# Minibinder design against a bacterial ketosteroid isomerase-like protein

Target: MTSEQSRDLVRRAWRSFSSRDADTIAAFFTADAEWLAPAGNATATALGGPSHMVGRDAITRFLAVDFHRLFVADVSLDFRGFYADGDVVVVEETMTATPAGGGSYRNDYCFVFELRDGRIHRVREYLDTAAGHRMLGGSAPAQPVTRERSGPPPRPAAPA

Starting binder: MPSQEEIMKAFMLFMEIFAKGANESVTIHVSSKSEDYSYIKLGGKRYNFKEALEMLEEKEKQQ

Structure prediction before any mutation:
């Protein structure tokens, strides 16, 4: 795809993420798509879910259902830009929201979208994990995994 | 009236239609208090839900 086509696709995909419609969201992903977020991130910890989602169904459940269980109100999205080069799109975004346990949540995100055959095949998500834990620690059970494995196995975490 | 979800959907569509280029900064805020506190900021200008809907309707008429 051209860079402009790729950017437009990712903007439409982001609109689908806000729809809470699983079929609409799923249509943007390849069947074997993966979403990679930082291991042990606060969102995944609070939801008890994976940081590395494998397959369209897992990604769709997170985007349509799980995200909204944690971030329940007052969502603010500040998109700095959608930067495309061929089949790759980078999104810089700041999100604020009211989490289920109260208070406020704010994080700066960088998402790298890799497209294949006109669909999202991989998302790599980067964020400030320290900020996430500071803000969600009071709103979810603070039971960190006592043994952090560096390296290969992905840890369950839901991207945001 | 409108739910926070309905407001967010409208603002996302507004961004899709009116944001141009890679570097155009867009802020979307959806408030639980009322639709009057919800806004999209684009091109240095802020639009509440009603204003955003009016612009979406106007764009549709031009097509």
């Amino acid at each position: 795809m051209t860079s402009e086509q790729s950017r437009d696709l990712v903007r439409r995909a982001w609109r689908s993420f806000s729809s809470r419609d699983a079929d609409t969201i799923a249509a943007f992903f390849t069947a074997d798509a993966e979403w990679l977020a930082p291991a042990g991130n606060a969102t995944a910890t609070a939801l008890g879910g994976p940081s590395h989602m494998v397959g369209r169904d897992a990604i769709t459940r997170f985007l349509a259902v799980d995200f909204h269980r944690l971030f329940v109100a007052d969502v603010s999205l500040d998109f700095r830009g959608f930067y495309a080069d061929g089949d790759v799109v980078v999104v810089e975004e700041t999100m604020t929201a009211t989490p289920a346990g109260g208070g406020s949540y704010r994080n700066d995100y960088c998402f790298v979208f890799e497209l294949r055959d006109g669909r999202i095949h991989r998302v790599r998500e980067y964020l400030d994990t320290a900020a996430g834990h500071r803000m969600l620690g009071g709103s979810a059970p603070a039971q960190p995994v006592t043994r952090e494995r560096s390296g290969p196995p992905p840890r369950p975490a839901a991207p945001a | 009236m409108p739910s926070q979800e309905e407001i967010m959907k409208a603002f996302m569509l507004f961004m899709e239609i009116f944001a141009k280029g890679a570097n155009e900064s867009v802020t979307i805020h959806v408030s639980s208090k009322s639709e009057d506190y919800s806004y999209i900021k684009l091109g240095g200008k802020r639009y509440n839900f009603k204003e955003a809907l009016e612009m979406l309707e106007e764009k549709e008429k031009q097509q």

Nothing was measured: all structures and effects on binding were predicted by a model.

## Round 1

The p.Glu5Ser/p.Ala22Pro variant was predicted to roughly keep its affinity, leaving the baseline unchanged. In helix 1, Ser5 traded a salt bridge with target Arg20 for a hydrogen bond to the backbone of target Ser18. In the loop, Pro22 kept its backbone bond with target Phe82 and packing against Arg7, but lost Tyr83. Binder Gly21 also lost its bond to target Arg11.

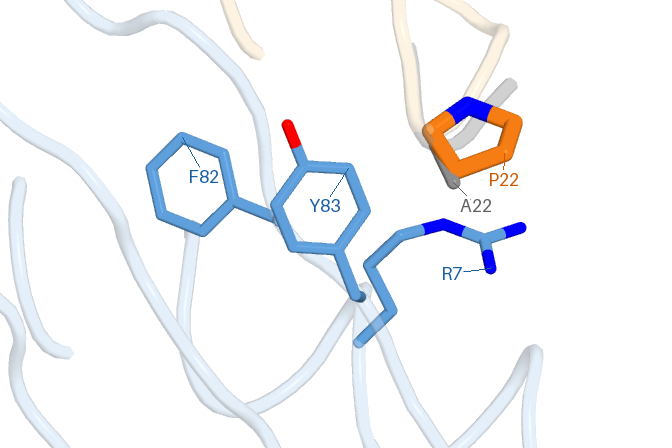
The p.Ala22Pro site near target Arg7, Phe82 and Tyr83, with the old side chain gray, the new one orange and target residues blue. The close-ups each come from a single predicted structure, whose polar contacts are dashed; the discussion ignores those that don't recur across predictions.

## Round 2

Incorporating p.Leu13Phe and p.Glu16Phe was predicted to reduce affinity sharply, and the pair was dropped. In helix 1, Leu13 had rested against target Arg15, while Glu16 had touched target Arg12 and formed a salt bridge with Arg15. The variant could not be placed reliably, but bulky, uncharged rings plausibly suited this arginine-rich patch poorly.

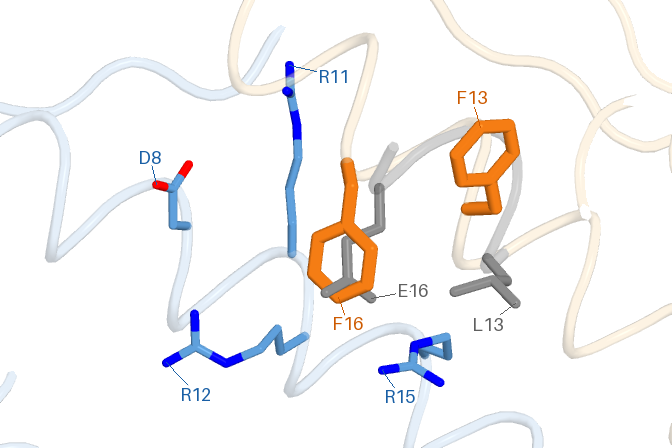
The p.Leu13Phe/p.Glu16Phe variant laid onto the earlier pose, near target Arg11, Arg12 and Arg15.

## Round 3

Binding after p.Lys9Met and p.Met12Leu improved in the model, making this the new baseline. Lys9 had touched only target Ser19, whereas Met9 also reached Arg15 and Ser18. Leu12 kept target Arg15 but gave up methionine's contacts with Trp14, Ser18 and Phe79. Removing a positive charge from helix 1 beside an arginine may have helped, though neither mutation was tried alone.

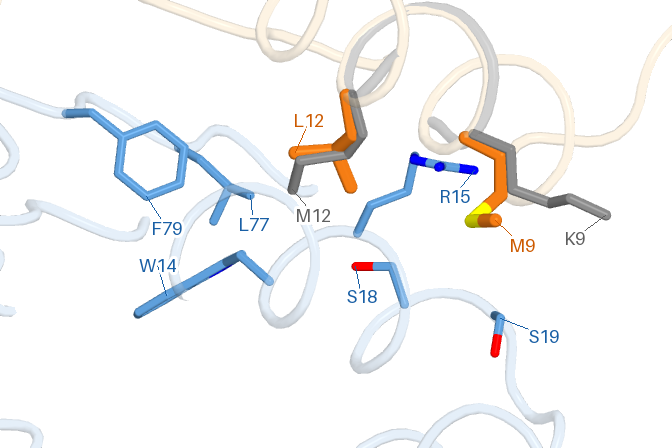
The p.Lys9Met and p.Met12Leu sites with target Trp14, Arg15, Ser18, Ser19 and Phe79.

## Round 4

Against the baseline, p.Val26Ile with p.Ile28Asn greatly lowered predicted affinity and was discarded. Val26 and Ile28, in binder strand 1, had paired backbone to backbone with target Phe79 and Leu77, respectively. No trustworthy pose emerged. Asparagine is polar and less suited to strands than isoleucine, so it may have undermined the pairing.

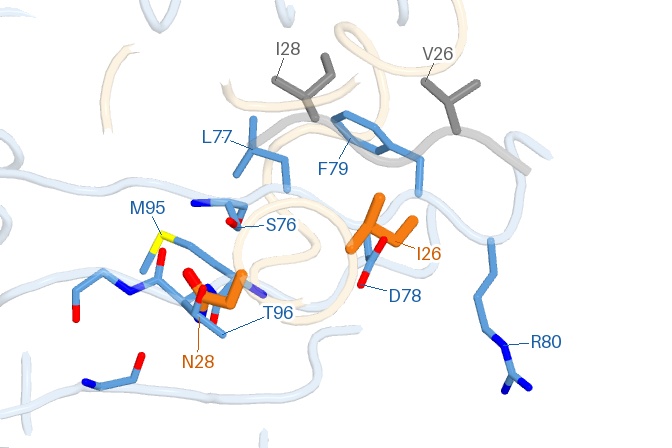
The p.Val26Ile/p.Ile28Asn variant laid onto the earlier pose, beside target Ser76 to Arg80.

## Round 5

The p.Ala22Pro/p.His29Tyr variant was predicted to be a better binder and became the baseline. Pro22 preserved alanine's contacts with target Arg7, Phe82 and Tyr83. In strand 1, Tyr29 kept histidine's packing against target Ser76 and extended to Asp74. The larger ring's reach was a plausible source of the gain, although proline may also have stiffened the loop.

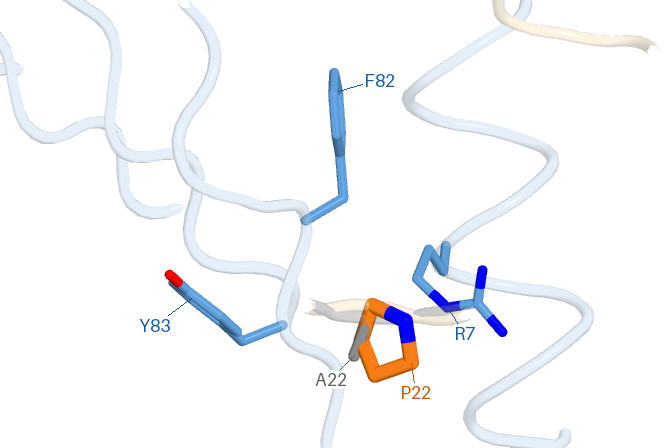
The p.Ala22Pro site with target Arg7, Phe82 and Tyr83.

## Round 6

Relative to the baseline, p.Leu12Ala with p.Glu24Ile made the modelled interaction much weaker, and neither was kept. Leu12 had by now also reached target Phe79; Ala12 touched only Arg15. Binder Met9 lost target Arg15, although binder Ala19 gained a backbone bond to target Arg11. Loop position 24 only grazed target Phe79 and Arg80 either way, so lost hydrophobic packing seemed the likelier cause.

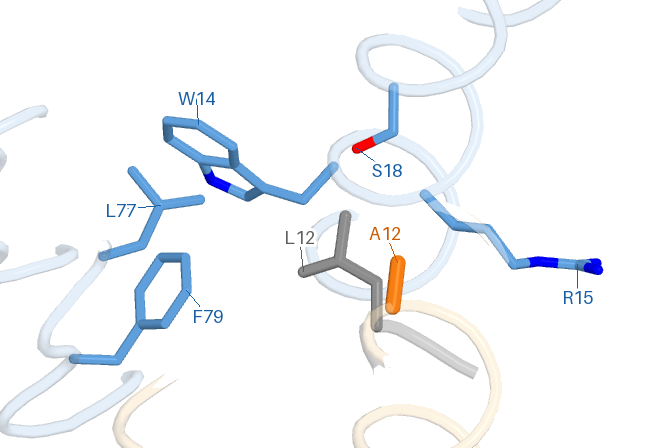
The p.Leu12Ala site with target Trp14, Arg15, Ser18, Leu77 and Phe79.

## Round 7

The p.Glu5Asp variant essentially kept its predicted affinity, and the baseline stood. Although shorter than glutamate, Asp5 retained the packing and salt bridge with target Arg20, suggesting that either acid could reach it.

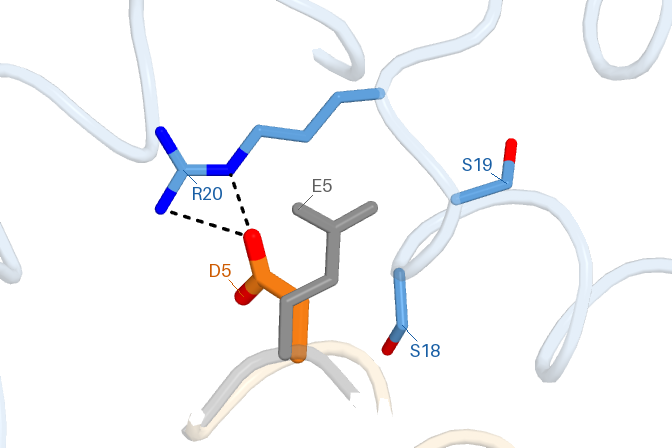
The p.Glu5Asp site with target Ser18, Ser19 and Arg20.

## Round 8

Incorporating p.Ser31Arg was expected to cut affinity substantially, so serine stayed. Both side chains at this loop position only skimmed target Asp74, and arginine formed no salt bridge. Binder Gln4 lost its packing against target Ala73, and binder Tyr29 against target Asp74, hinting that the long side chain disturbed its surroundings.

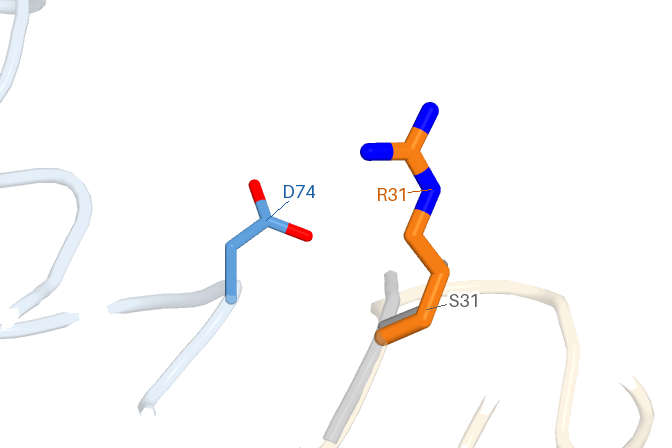
The p.Ser31Arg site with target Asp74.

## Round 9

Predicted binding after p.Ser32Met deteriorated, and the mutation was dropped. In the loop, Ser32 had hydrogen-bonded to target Asp74 through backbone and side chain. Met32 kept the backbone bond and lay against target Ala73 and Asp74, while binder Gln4 lost Ala73. Nonpolar packing apparently could not replace a hydroxyl beside the carboxylate.

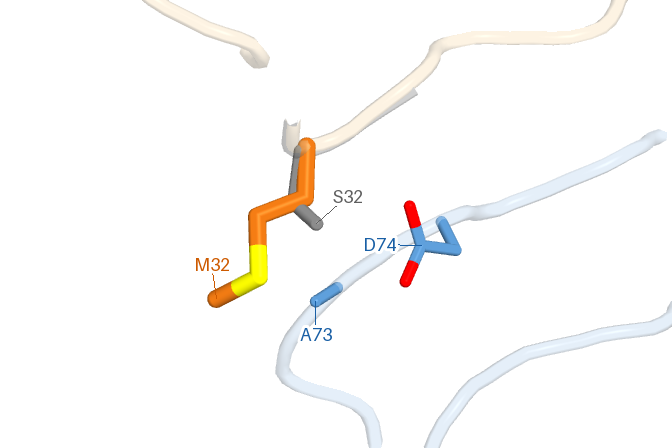
The p.Ser32Met site with target Ala73 and Asp74.

## Round 10

Compared with the baseline, p.Ala19Leu with p.Gly21Phe lowered computed affinity steeply and was set aside. Ala19 had brushed target Arg11, to which Gly21 had made a backbone hydrogen bond. The variant's pose was too uncertain to interpret. Larger side chains may have crowded the loop or prevented a bend that glycine allowed.

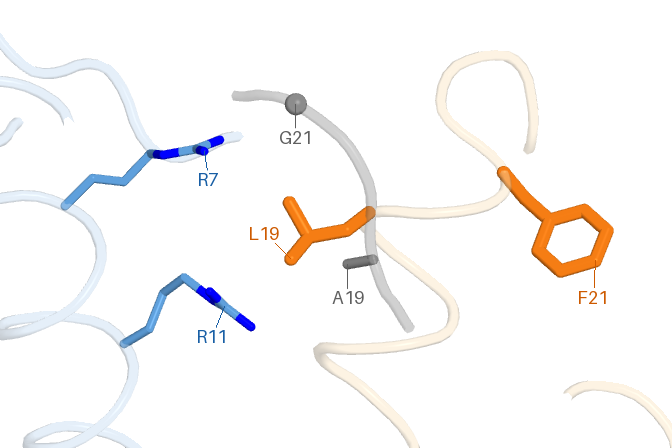
The p.Ala19Leu and p.Gly21Phe sites with target Arg7 and Arg11.

## Round 11

The p.Ser25Arg variant was modelled as a better binder and took over as the baseline. Ser25, just before strand 1, had made little contact with the target. Arg25 formed a salt bridge with target Asp78 and packed against target Arg80. These gains apparently outweighed repulsion from Arg80's positive charge.

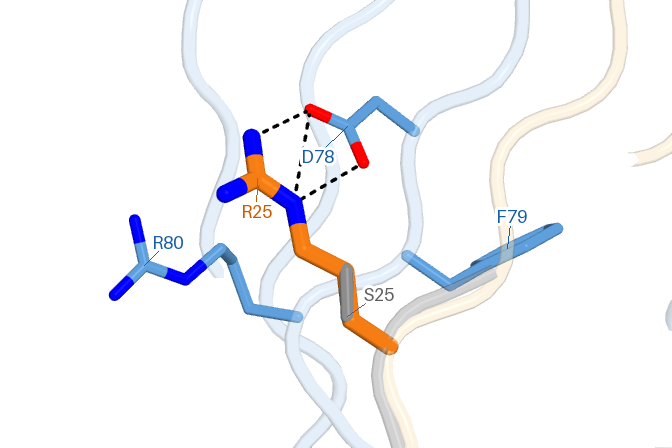
The p.Ser25Arg site with target Asp78, Phe79 and Arg80.

## Round 12

Together, p.Pro22Ala and p.Ile28Phe made the predicted interaction far weaker, and neither was carried forward. Ala22 kept proline's contacts. Phe28 retained the backbone bonds to target Ser76 and Leu77 and added packing against Leu77 and Phe79. The contacts did not explain the loss, though earlier baselines had tolerated Ala22, casting suspicion on the bulky ring.

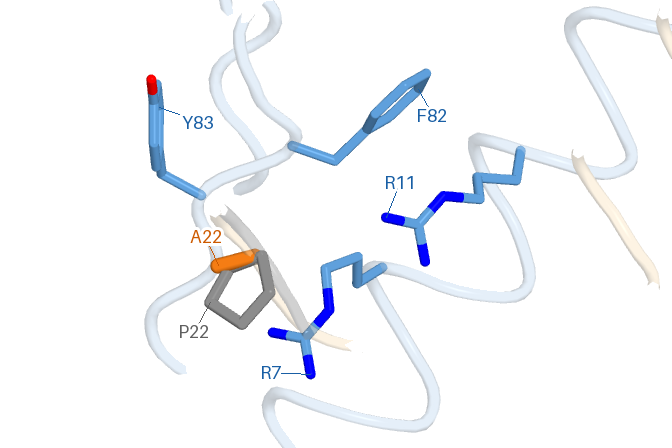
The p.Pro22Ala site with target Arg7, Arg11, Phe82 and Tyr83.

## Round 13

The p.Lys20Thr/p.Glu57Lys variant held about the same predicted affinity, and the baseline remained. Neither loop position 20 nor position 57 in helix 2 contacted the target consistently before or after, which probably explained why these charge changes mattered little.

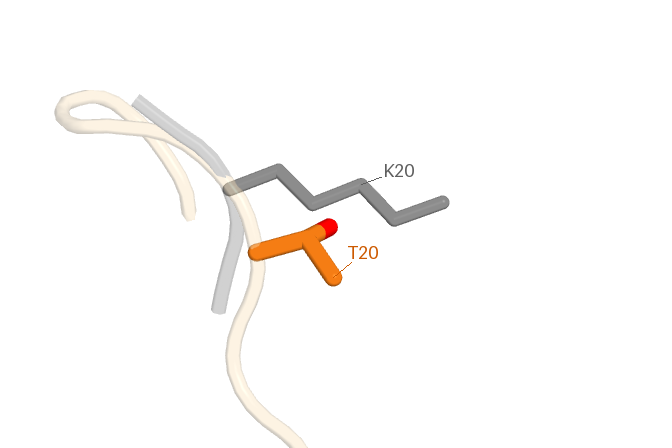
The p.Lys20Thr site, with no target residue close enough to be drawn.

## Round 14

Incorporating p.Met8Ala and p.Ala19Arg was predicted to reduce affinity severely, and both were discarded. Met8 in helix 1 had packed against target Val75 and Leu77, while Ala19 had lain near target Arg11. No dependable pose was found. Lost hydrophobic contact, repulsion between arginines, or both could have been responsible.

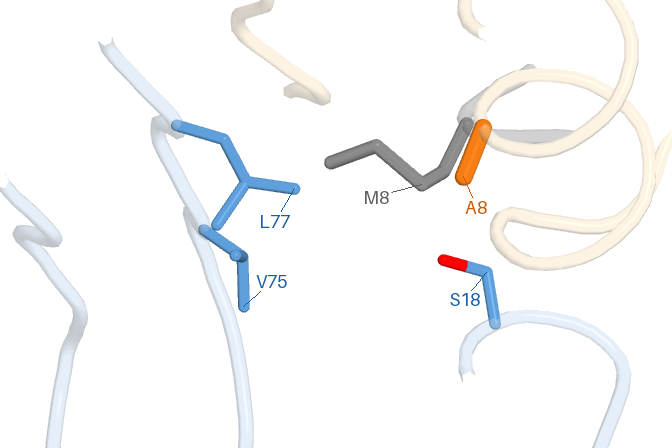
The p.Met8Ala site with target Ser18, Val75 and Leu77.

## Round 15

Modelled binding after p.Pro22Gln remained comparable, and proline stayed. Gln22 gave up the contacts with target Arg7, Phe82 and Tyr83 and instead made a backbone hydrogen bond to target Arg11. The loop apparently had more than one workable arrangement.

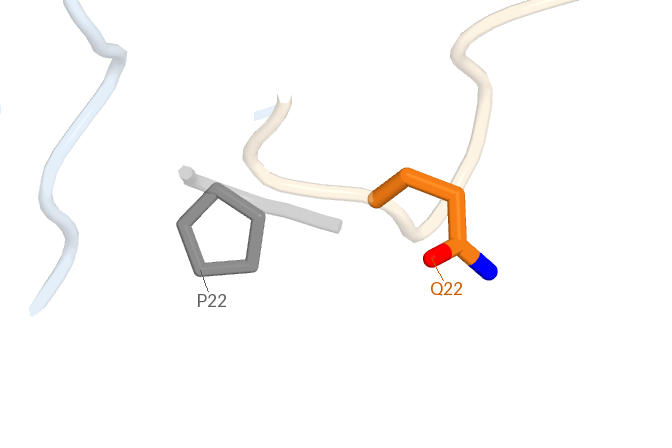
The p.Pro22Gln site, with the old binder laid onto the new pose and no target residue close enough to be drawn.

## Round 16

The combination of p.Glu5Ser and p.Lys61Ala kept predicted affinity near baseline and was not adopted. Ser5 again swapped the salt bridge with target Arg20 for a bond to the Ser18 backbone, while position 61 in helix 2 had no lasting target contact. Binder Leu12 gained target Trp14, and binder Pro22 lost target Tyr83. The salt bridge thus appeared replaceable.

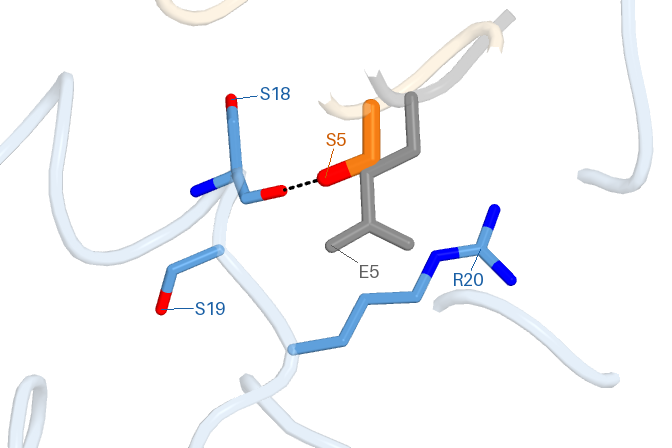
The p.Glu5Ser site with target Ser18, Ser19 and Arg20.

## Round 17

The p.Gln4Glu variant was predicted to be about as good a binder as the baseline, which was retained. In helix 1, Glu4 kept the hydrogen bond to the backbone of target Asp74, but lost packing against Ala73 and brought a like charge near Asp74. Neither drawback seemed costly.

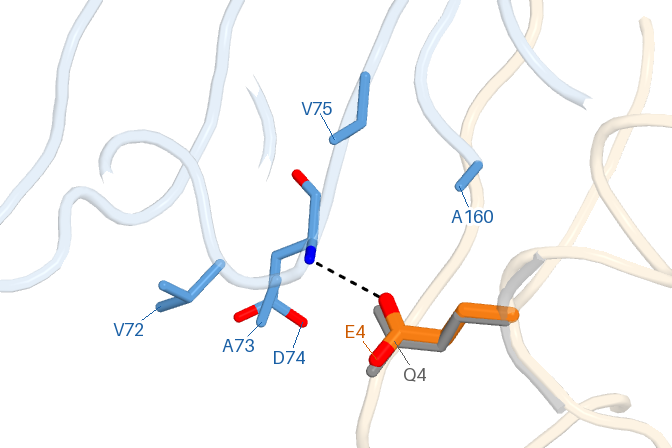
The p.Gln4Glu site with target Val72, Ala73, Asp74 and Val75.

## Round 18

Relative to the baseline, p.Arg25Tyr made the computed interaction weaker, so arginine stayed. Tyr25 lay against target Asp78, Phe79 and Arg80 but could not form the salt bridge with Asp78. Together with round 11, this suggested that charge pairing mattered more here than broader packing.

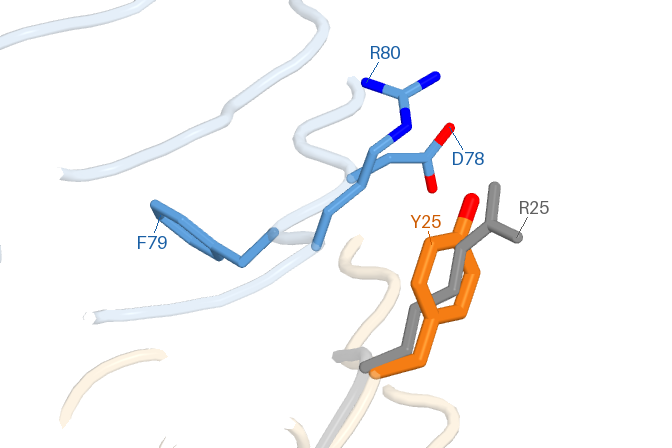
The p.Arg25Tyr site with target Asp78, Phe79 and Arg80.

## Best design and target preferences

The best design came from round 11 and carried p.Lys9Met, p.Met12Leu, p.Ala22Pro, p.Ser25Arg and p.His29Tyr. It was predicted to bind far better than the starting binder, with a confidently modelled interface.

Final binder: MPSQEEIMMAFLLFMEIFAKGPNERVTIYVSSKSEDYSYIKLGGKRYNFKEALEMLEEKEKQQ

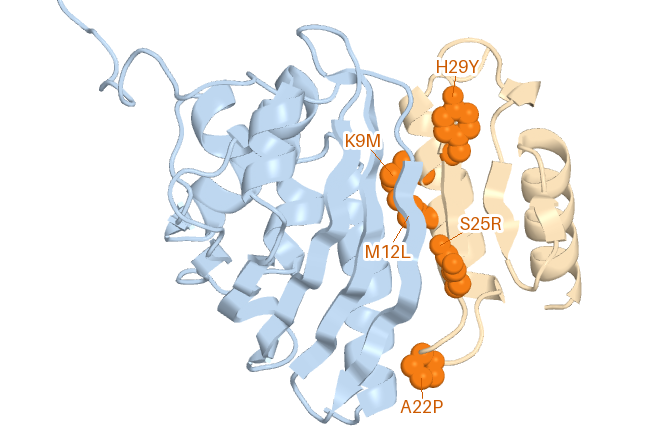
The final complex, with the target pale blue, the binder pale orange and side chains that differ from the start as orange spheres.

The predictions favored a binder strand paired through Val26, Ile28 and Val30 with target Phe79, Leu77 and Val75. Along and beside that strand, they favored Arg25 for its salt bridge with target Asp78, and the ring of Tyr29 and hydroxyl of Ser32 at target Asp74. In helix 1, the preferred design set hydrophobic Met8, Leu12 and Met15 against target Val75, Leu77, Phe79 and Phe82, and surrounded target Arg15 with nonpolar Met9 and Leu13 and acidic Glu16. Binder positions 4, 5, 20, 22, 57 and 61 tolerated the substitutions tried, at least in some combinations.

The predictions argued against arginine at binder position 31, methionine at 32 and tyrosine at 25. Paired mutations, which left individual blame uncertain, also warned against shrinking 8 or 12, placing phenylalanine at 13 and 16, enlarging 19 or 21, and replacing Ile28 with a polar or aromatic residue.